Mutations in a minibinder against a bacterial DUF7660 domain-containing protein

The site on this bacterial DUF7660 domain-containing protein sets aliphatic and aromatic side chains among acidic and basic ones. A binder, here a 79-residue helical minibinder, must cover the nonpolar surface while accommodating both kinds of charge. Every structure and binding outcome described here is computed, not measured.

Target sequence: MEHKQHKLKTEMATKLRDALEQVSDERSFVEFLAHLATDWFTEAEIEATMPSSPYSSGVLGWENGSIGAFLEASCAWANASTKGLKYYTPSENPWRRAADILMAGKIYE

Starting binder, the first lead: QSEKEFESFPYSLQLIFITFYLKFDKYLDELKKSGGDPEESLENFLEDVYENLKDQFPEEEVEDFLELFFEELEEKIKQ

In silico complex, binder last:
């Protein structure tokens, strides 16, 4: 059970990571969005049958557990990341920038 | 050259780095208002980051990530 869950976490993380790294246009952005949605629903399905501790993130790393929280986090991250960061400069490609914002919405709170 | 080390991480891990850095920045502002201990809070924060990452990335990558992340947060606290 724990071994199978670990393999699932690794596989989901790899799929989402690869999709994110490929985003450069509308097609690749939509592909990323589909992977992000699958990641959400996969965690929700696992949590419904084997709930995590209420004091930890979800099994796939989601810190935001509602549509509202996710959207709010994405917006807040977008505003916080516009300038002045040592290790990040917003992409001039709007598909790339949008993918960054949504990926951050998973974790930022 | 910490910038070159950072750029060697997969892009997804770079975004995660920035996102946790911004989370800590907000937390540090709140901690200063309440008079909390930044160094103790850093340890707790790093444990939370490790728990988030440990099953998503290879252990060696997580260790390299946290080493750089710790250095950056320590510098942040000293500012």
């Amino acid at each position: 059970m724990e071994h199978k869950q670990h393999k699932l976490k690794t596989e989901m993380a790899t799929k989402l990571r690869d999709a994110l790294e490929q985003v450069s246009d509308e097609r690749s952005f939509v592909e990323f969005l589909a992977h992000l949605a699958t990641d959400w629903f996969t965690e929700a399905e696992i949590e419904a049958t084997m709930p995590s501790s209420p004091y930890s993130s979800g099994v796939l790393g989601w810190e935001n557990g509602s549509i509202g929280a996710f959207l709010e986090a994405s917006c807040a991250w977008a505003n916080a990341s516009t300038k002045g960061l040592k290790y990040y400069t917003p992409s001039e490609n709007p598909w790339r920038r949008a993918a960054d914002i949504l990926m951050a919405g998973k974790i930022y709170e | 050259q910490s910038e070159k080390e950072f750029e060697s991480f997969p892009y997804s891990l770079q975004l995660i780095f920035i996102t946790f850095y911004l989370k800590f920045d907000k937390y540090l502002d709140e901690l200063k208002k309440s008079g909390g201990d930044p160094e103790e809070s850093l340890e707790n924060f790093l444990e939370d980051v490790y728990e988030n990452l440990k099953d998503q990335f290879p252990e060696e990558e997580v260790e390299d990530f946290l080493e750089l992340f710790f250095e950056e947060l320590e510098e942040k606290i000293k500012q």

Mutant 1. K23H replaces Lys23 in binder helix 2, which forms a salt bridge with target Glu109, packs against Tyr108 and hydrogen-bonds to the Ile107 backbone. The variant's predicted binding falls far below that of the current lead. No reliable bound structure emerges. Histidine, shorter and mostly neutral, probably cannot replace a long cation here.

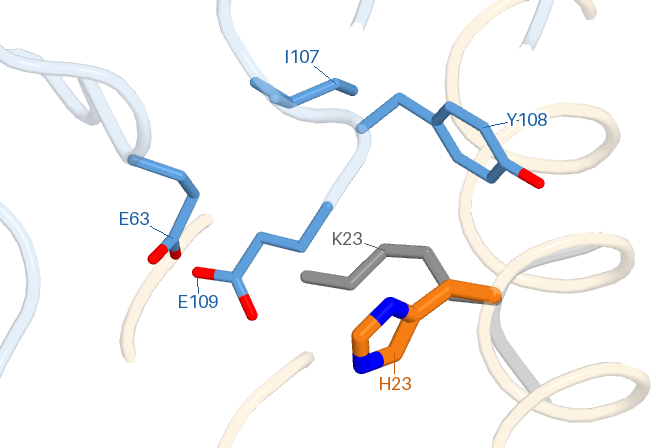
K23H, with the old side chain in gray, the new one in orange, and target Glu63, Ile107, Tyr108 and Glu109 in blue. The close-ups each come from a single predicted structure, whose polar contacts are dashed; the text goes by what most predictions agree on, which may be fewer bonds.

Mutant 2. P10A alters the binder loop before helix 2, where Pro10 only grazes target Arg17 and Glu21. The modelled complex is likely looser than with the current lead. Alanine makes the same marginal contacts, so these do not explain the result; proline may help by stiffening the loop.

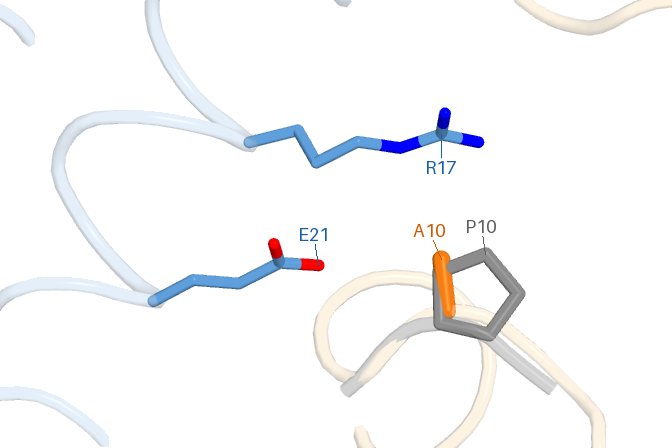
P10A beside target Arg17 and Glu21.

Mutant 3. D48H replaces Asp48 in binder helix 3, which has no persistent contact with the target. The variant is predicted to bind more favorably than the current lead and takes its place. His48 packs against target Glu63 and hydrogen-bonds to it. Exchanging a negative charge for a hydrogen-bond donor near this glutamate plausibly explains the gain.

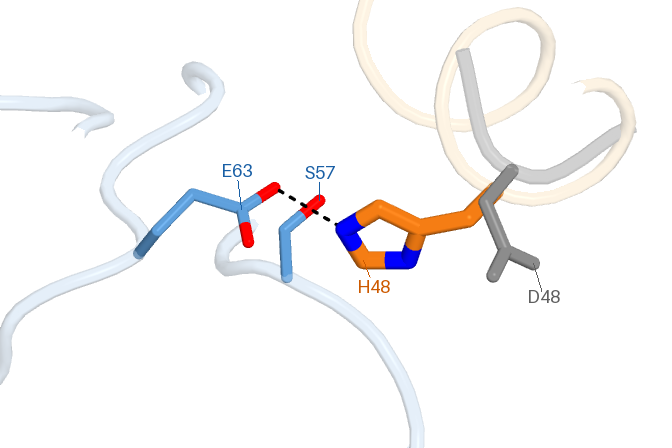
D48H near target Ser57 and Glu63.

Mutant 4. T19F replaces Thr19 in binder helix 2, which hydrogen-bonds to target Trp77 and also packs against Ala104, Ile107 and Tyr108. The variant is predicted to underperform the current lead. Phe19 reaches target Met103 but loses the hydrogen bond and the Tyr108 contact, while binder Leu15 parts from Trp77. The ring appears too large for this spot.

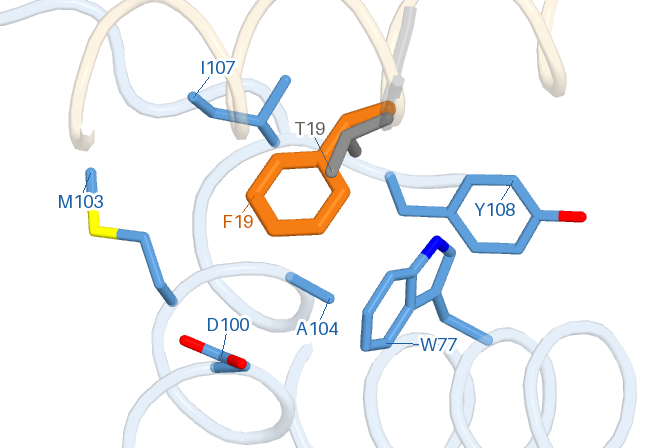
T19F among target Trp77, Met103, Ala104, Ile107 and Tyr108.

Mutant 5. L22Y replaces Leu22 in binder helix 2, which rests on target Ala80, Leu85 and Tyr108. The computed complex is likely weaker than that of the current lead. Tyr22 retains Leu85 and hydrogen-bonds to the target's Lys86 backbone, but leaves Ala80 and Tyr108. The new bond apparently does not repay the lost nonpolar packing.

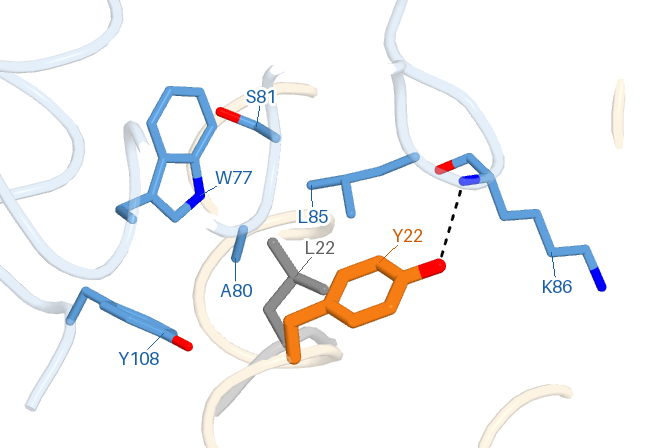
L22Y with target Ala80, Leu85, Lys86 and Tyr108.

Mutant 6. F20V replaces Phe20 in binder helix 2, which lies against target Ile107. The variant is expected to bind far less favorably than the current lead. Val20 scarcely reaches Ile107, and binder His48 and Asn52 lose contacts with target Glu63 and Gly61, respectively. The ring may both cover Ile107 and support neighboring helix 3.

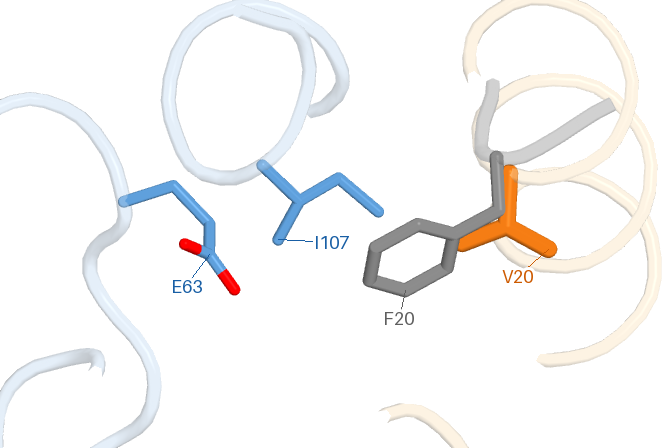
F20V near target Glu63 and Ile107.

Mutant 7. P10K/Y11D/N52T/D55K changes four binder residues. Pro10 skims target Arg17 and Glu21; Tyr11 packs against Leu20, Glu21 and Arg96 and hydrogen-bonds to Asp100; Asn52 bonds to Glu63 and the Gly61 backbone; and Asp55 pairs with Lys9. Predicted binding is far poorer than for the current lead. Lys10 and Asp11 sit near like charges, target Arg17 and Glu21, although Asp11 gains a salt bridge to Arg96. Thr52 loses its hydrogen bonds, and Lys55 trades target Lys9 for Ser57, Gly58 and Val59. Charge mismatch and lost aromatic packing may contribute, but no single mutation can be blamed.

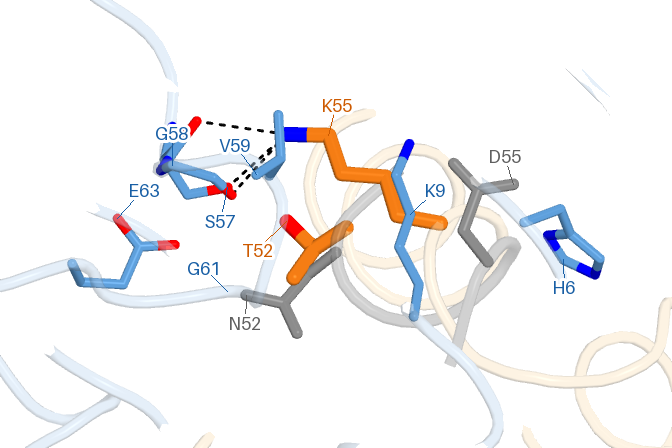
D55K and N52T with target His6, Lys9, Ser57, Val59, Gly61 and Glu63.

Mutant 8. L15Y replaces Leu15 in binder helix 2, which nestles among target Trp77, Tyr88, Asp100 and Met103. The complex is predicted to be much looser than with the current lead. The binder finds no dependable placement, suggesting that this largely nonpolar pocket cannot take a bulkier side chain with a polar tip.

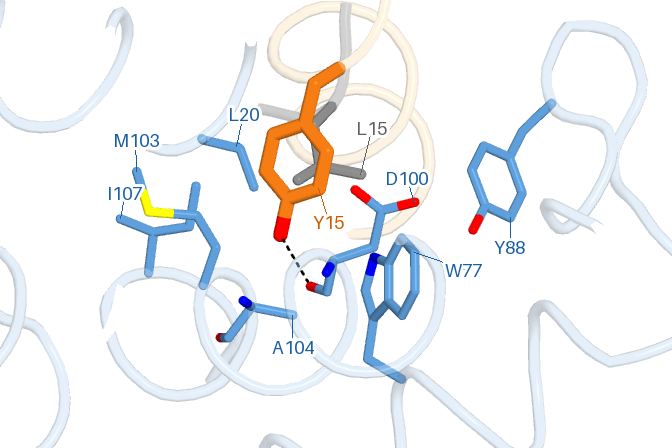
L15Y among target Leu20, Trp77, Tyr88, Asp100 and Met103.

Mutant 9. E3M/F20Y/K23R/N52Q spans binder helices 1 to 3. Glu3 brushes target Tyr87, Phe20 covers Ile107, Lys23 now pairs with Glu63 while lying against Tyr108 and Glu109, and Asn52 bonds to Glu63 and the Gly61 backbone. The variant's computed binding is more favorable than that of the current lead, and all four mutations are carried forward. Met3 packs against target Lys86 and Tyr87, Tyr20 keeps Ile107 and adds a hydrogen bond to Glu63, Arg23 bridges Glu63 and Glu109, and Gln52 adds a bond to Ser57. The richer polar network and added packing may both help, though their shares cannot be separated.

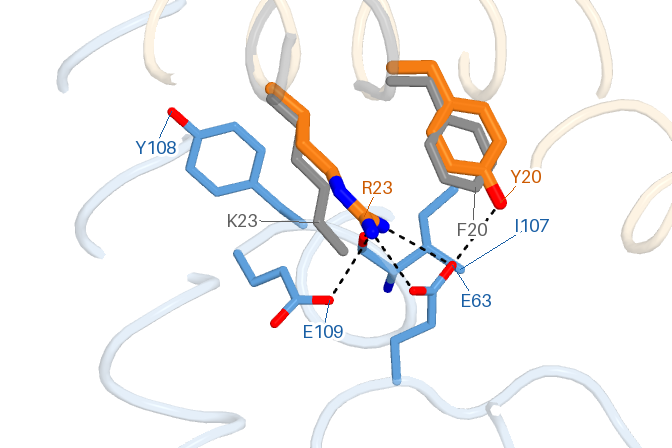
K23R and F20Y with target Glu63, Ile107, Tyr108 and Glu109.

Mutant 10. Q1S/E5V/Q56T changes binder Gln1 and Glu5, neither in lasting contact with the target, and loop residue Gln56, which touches target Ala13. The variant is predicted to outperform the current lead and succeeds it. Ser1 and Val5 remain uninvolved, whereas Thr56 keeps Ala13, packs against target Lys9 and hydrogen-bonds to Arg17. Binder Asp55 loses its bonds to target His6 and Thr10. Thr56 offers a plausible explanation, but it is not tested alone.

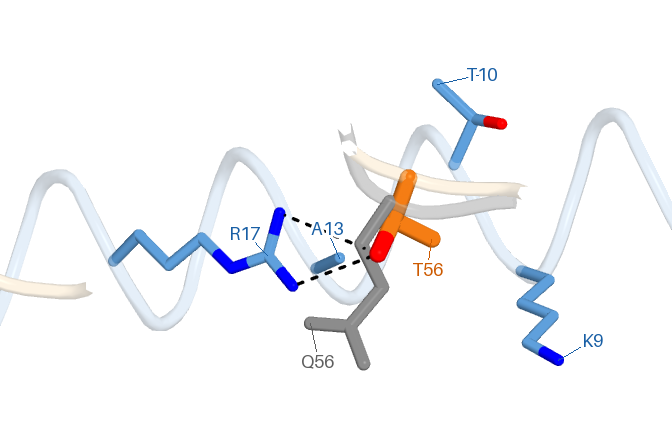
Q56T with target Lys9, Thr10, Ala13 and Arg17.

Mutant 11. T19G removes the binder side chain that hydrogen-bonds to target Trp77 and touches Ala104, Ile107 and Tyr108. The modelled complex is likely far looser than with the current lead. No convincing binding mode remains. Glycine presumably leaves a cavity, forfeits the hydrogen bond and destabilizes helix 2.

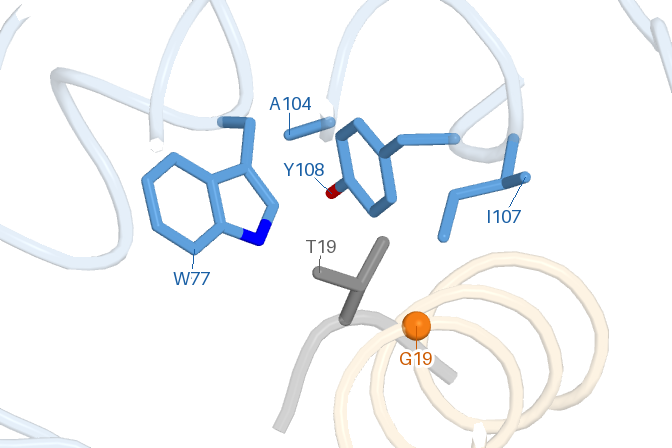
T19G among target Trp77, Ala104, Ile107 and Tyr108.

Mutant 12. H48Y replaces binder His48, which hydrogen-bonds to target Glu63. The variant is predicted to bind about as favorably as the current lead, which is retained. Tyr48 also bonds to Glu63, although binder Tyr20 and Gln52 cease to do so. Either ring seems an adequate donor in place of the original aspartate.

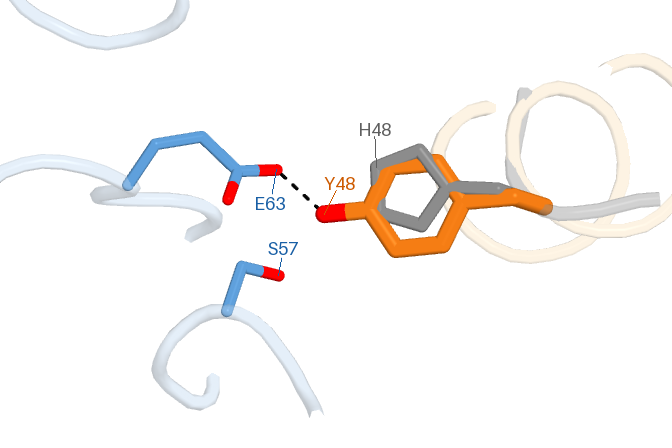
H48Y near target Ser57 and Glu63.

Mutant 13. F6W replaces Phe6 in binder helix 1, which packs against target Tyr87. The variant's predicted binding trails that of the current lead. Trp6 still meets Tyr87, but binder Met3, Phe17 and Ile18 lose contact with target Lys86, Tyr87 and Leu85, respectively. The larger ring probably crowds its neighbors off this target loop.

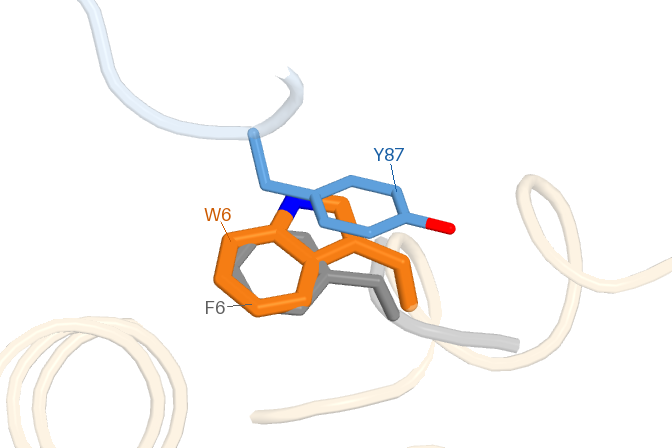
F6W beside target Tyr87.

Mutant 14. T19Y again replaces binder Thr19, the hydrogen-bond partner of target Trp77. The computed complex is likely looser than with the current lead. Tyr19 bonds to the backbone of target Asp100 and Ala104 but loses the Trp77 bond and the Tyr108 contact, and binder Leu15 separates from Trp77 and Met103. Together with phenylalanine and glycine, this suggests a space suited to a small polar side chain.

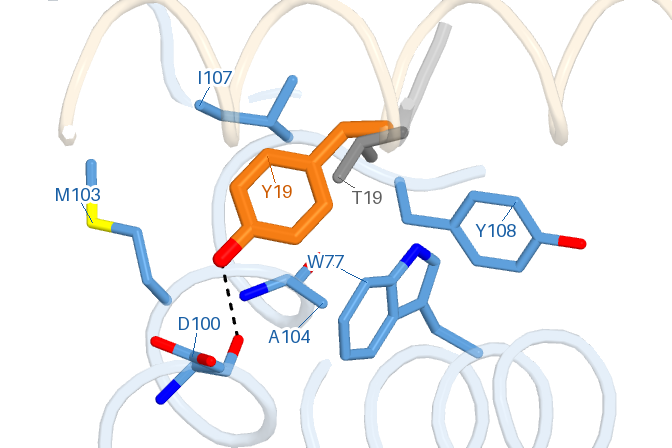
T19Y among target Trp77, Asp100, Met103, Ala104, Ile107 and Tyr108.

Mutant 15. K26A shortens Lys26 in binder helix 2, which hydrogen-bonds to the backbone of target Glu109. The variant is expected to bind about as well as the current lead, which stays in place. Ala26 loses the bond and only skims target Tyr108. That bond, probably exposed to water, seems to contribute little.

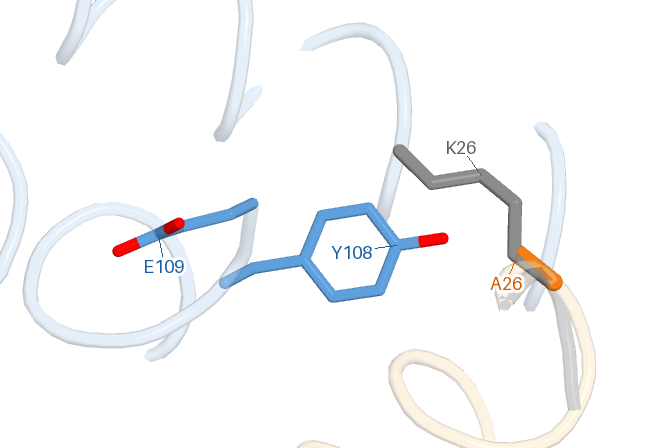
K26A near target Tyr108 and Glu109.

Mutant 16. L15E/I18F/Q52E replaces binder Leu15, set against target Leu20, Trp77, Asp100 and Met103; Ile18, against Leu85 and Tyr88; and Gln52, bonded to Glu63. The variant is predicted to fall far short of the current lead. Its position on the target is unresolved. Glu15 and Glu52 would put negative charges near target Asp100 and Glu63, and Phe18 may be too bulky, but these effects are not isolated.

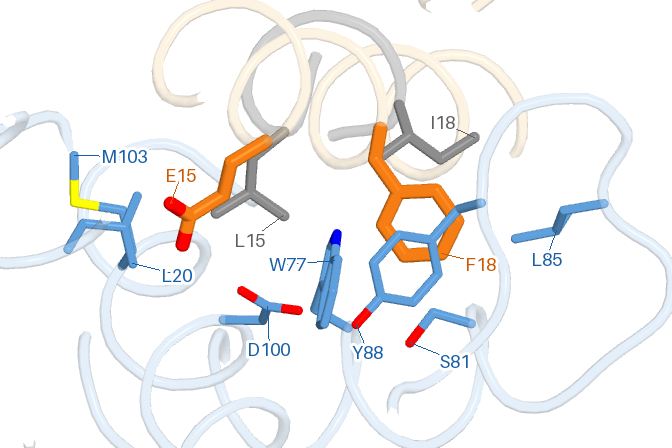
L15E and I18F, laid onto the earlier design's pose, with target Leu20, Trp77, Leu85, Tyr88, Asp100 and Met103.

The best design overall is mutant 10, carrying Q1S/E3M/E5V/F20Y/K23R/D48H/N52Q/Q56T. It is predicted to bind far better than the starting binder, and its interface is modelled with confidence.

Final sequence: SSMKVFESFPYSLQLIFITYYLRFDKYLDELKKSGGDPEESLENFLEHVYEQLKDTFPEEEVEDFLELFFEELEEKIKQ

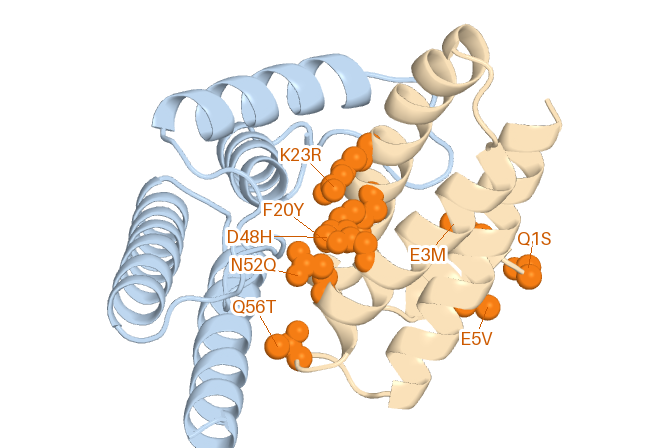
The final complex, with the target in pale blue, the binder in pale orange and side chains that differ from the start as orange spheres.

The predictions favor a closely fitted helix 2 at the center of the interface. On the binder, they favor leucine at 15 and 22, small polar threonine at 19 against target Trp77, an aromatic ring at 20 over target Ile107, and a long cation at 23 near target Glu63 and Glu109. Target Glu63 appears to prefer hydrogen-bond donors, with histidine or tyrosine at binder position 48 and, on evidence from combined mutations only, Tyr20 and Gln52.

Toward the edges, the predictions favor binder Pro10 and Phe6, the latter against target Tyr87. The modelled interface also uses binder Tyr11, Ile18, Asp55 and Thr56, whose individual contributions are untested, while the Lys26 side chain appears dispensable. The predictions argue against larger rings at binder positions 6, 15, 19 and 22, against shrinking 19, 20 or 23 and, more tentatively, against placing like charges together across the interface.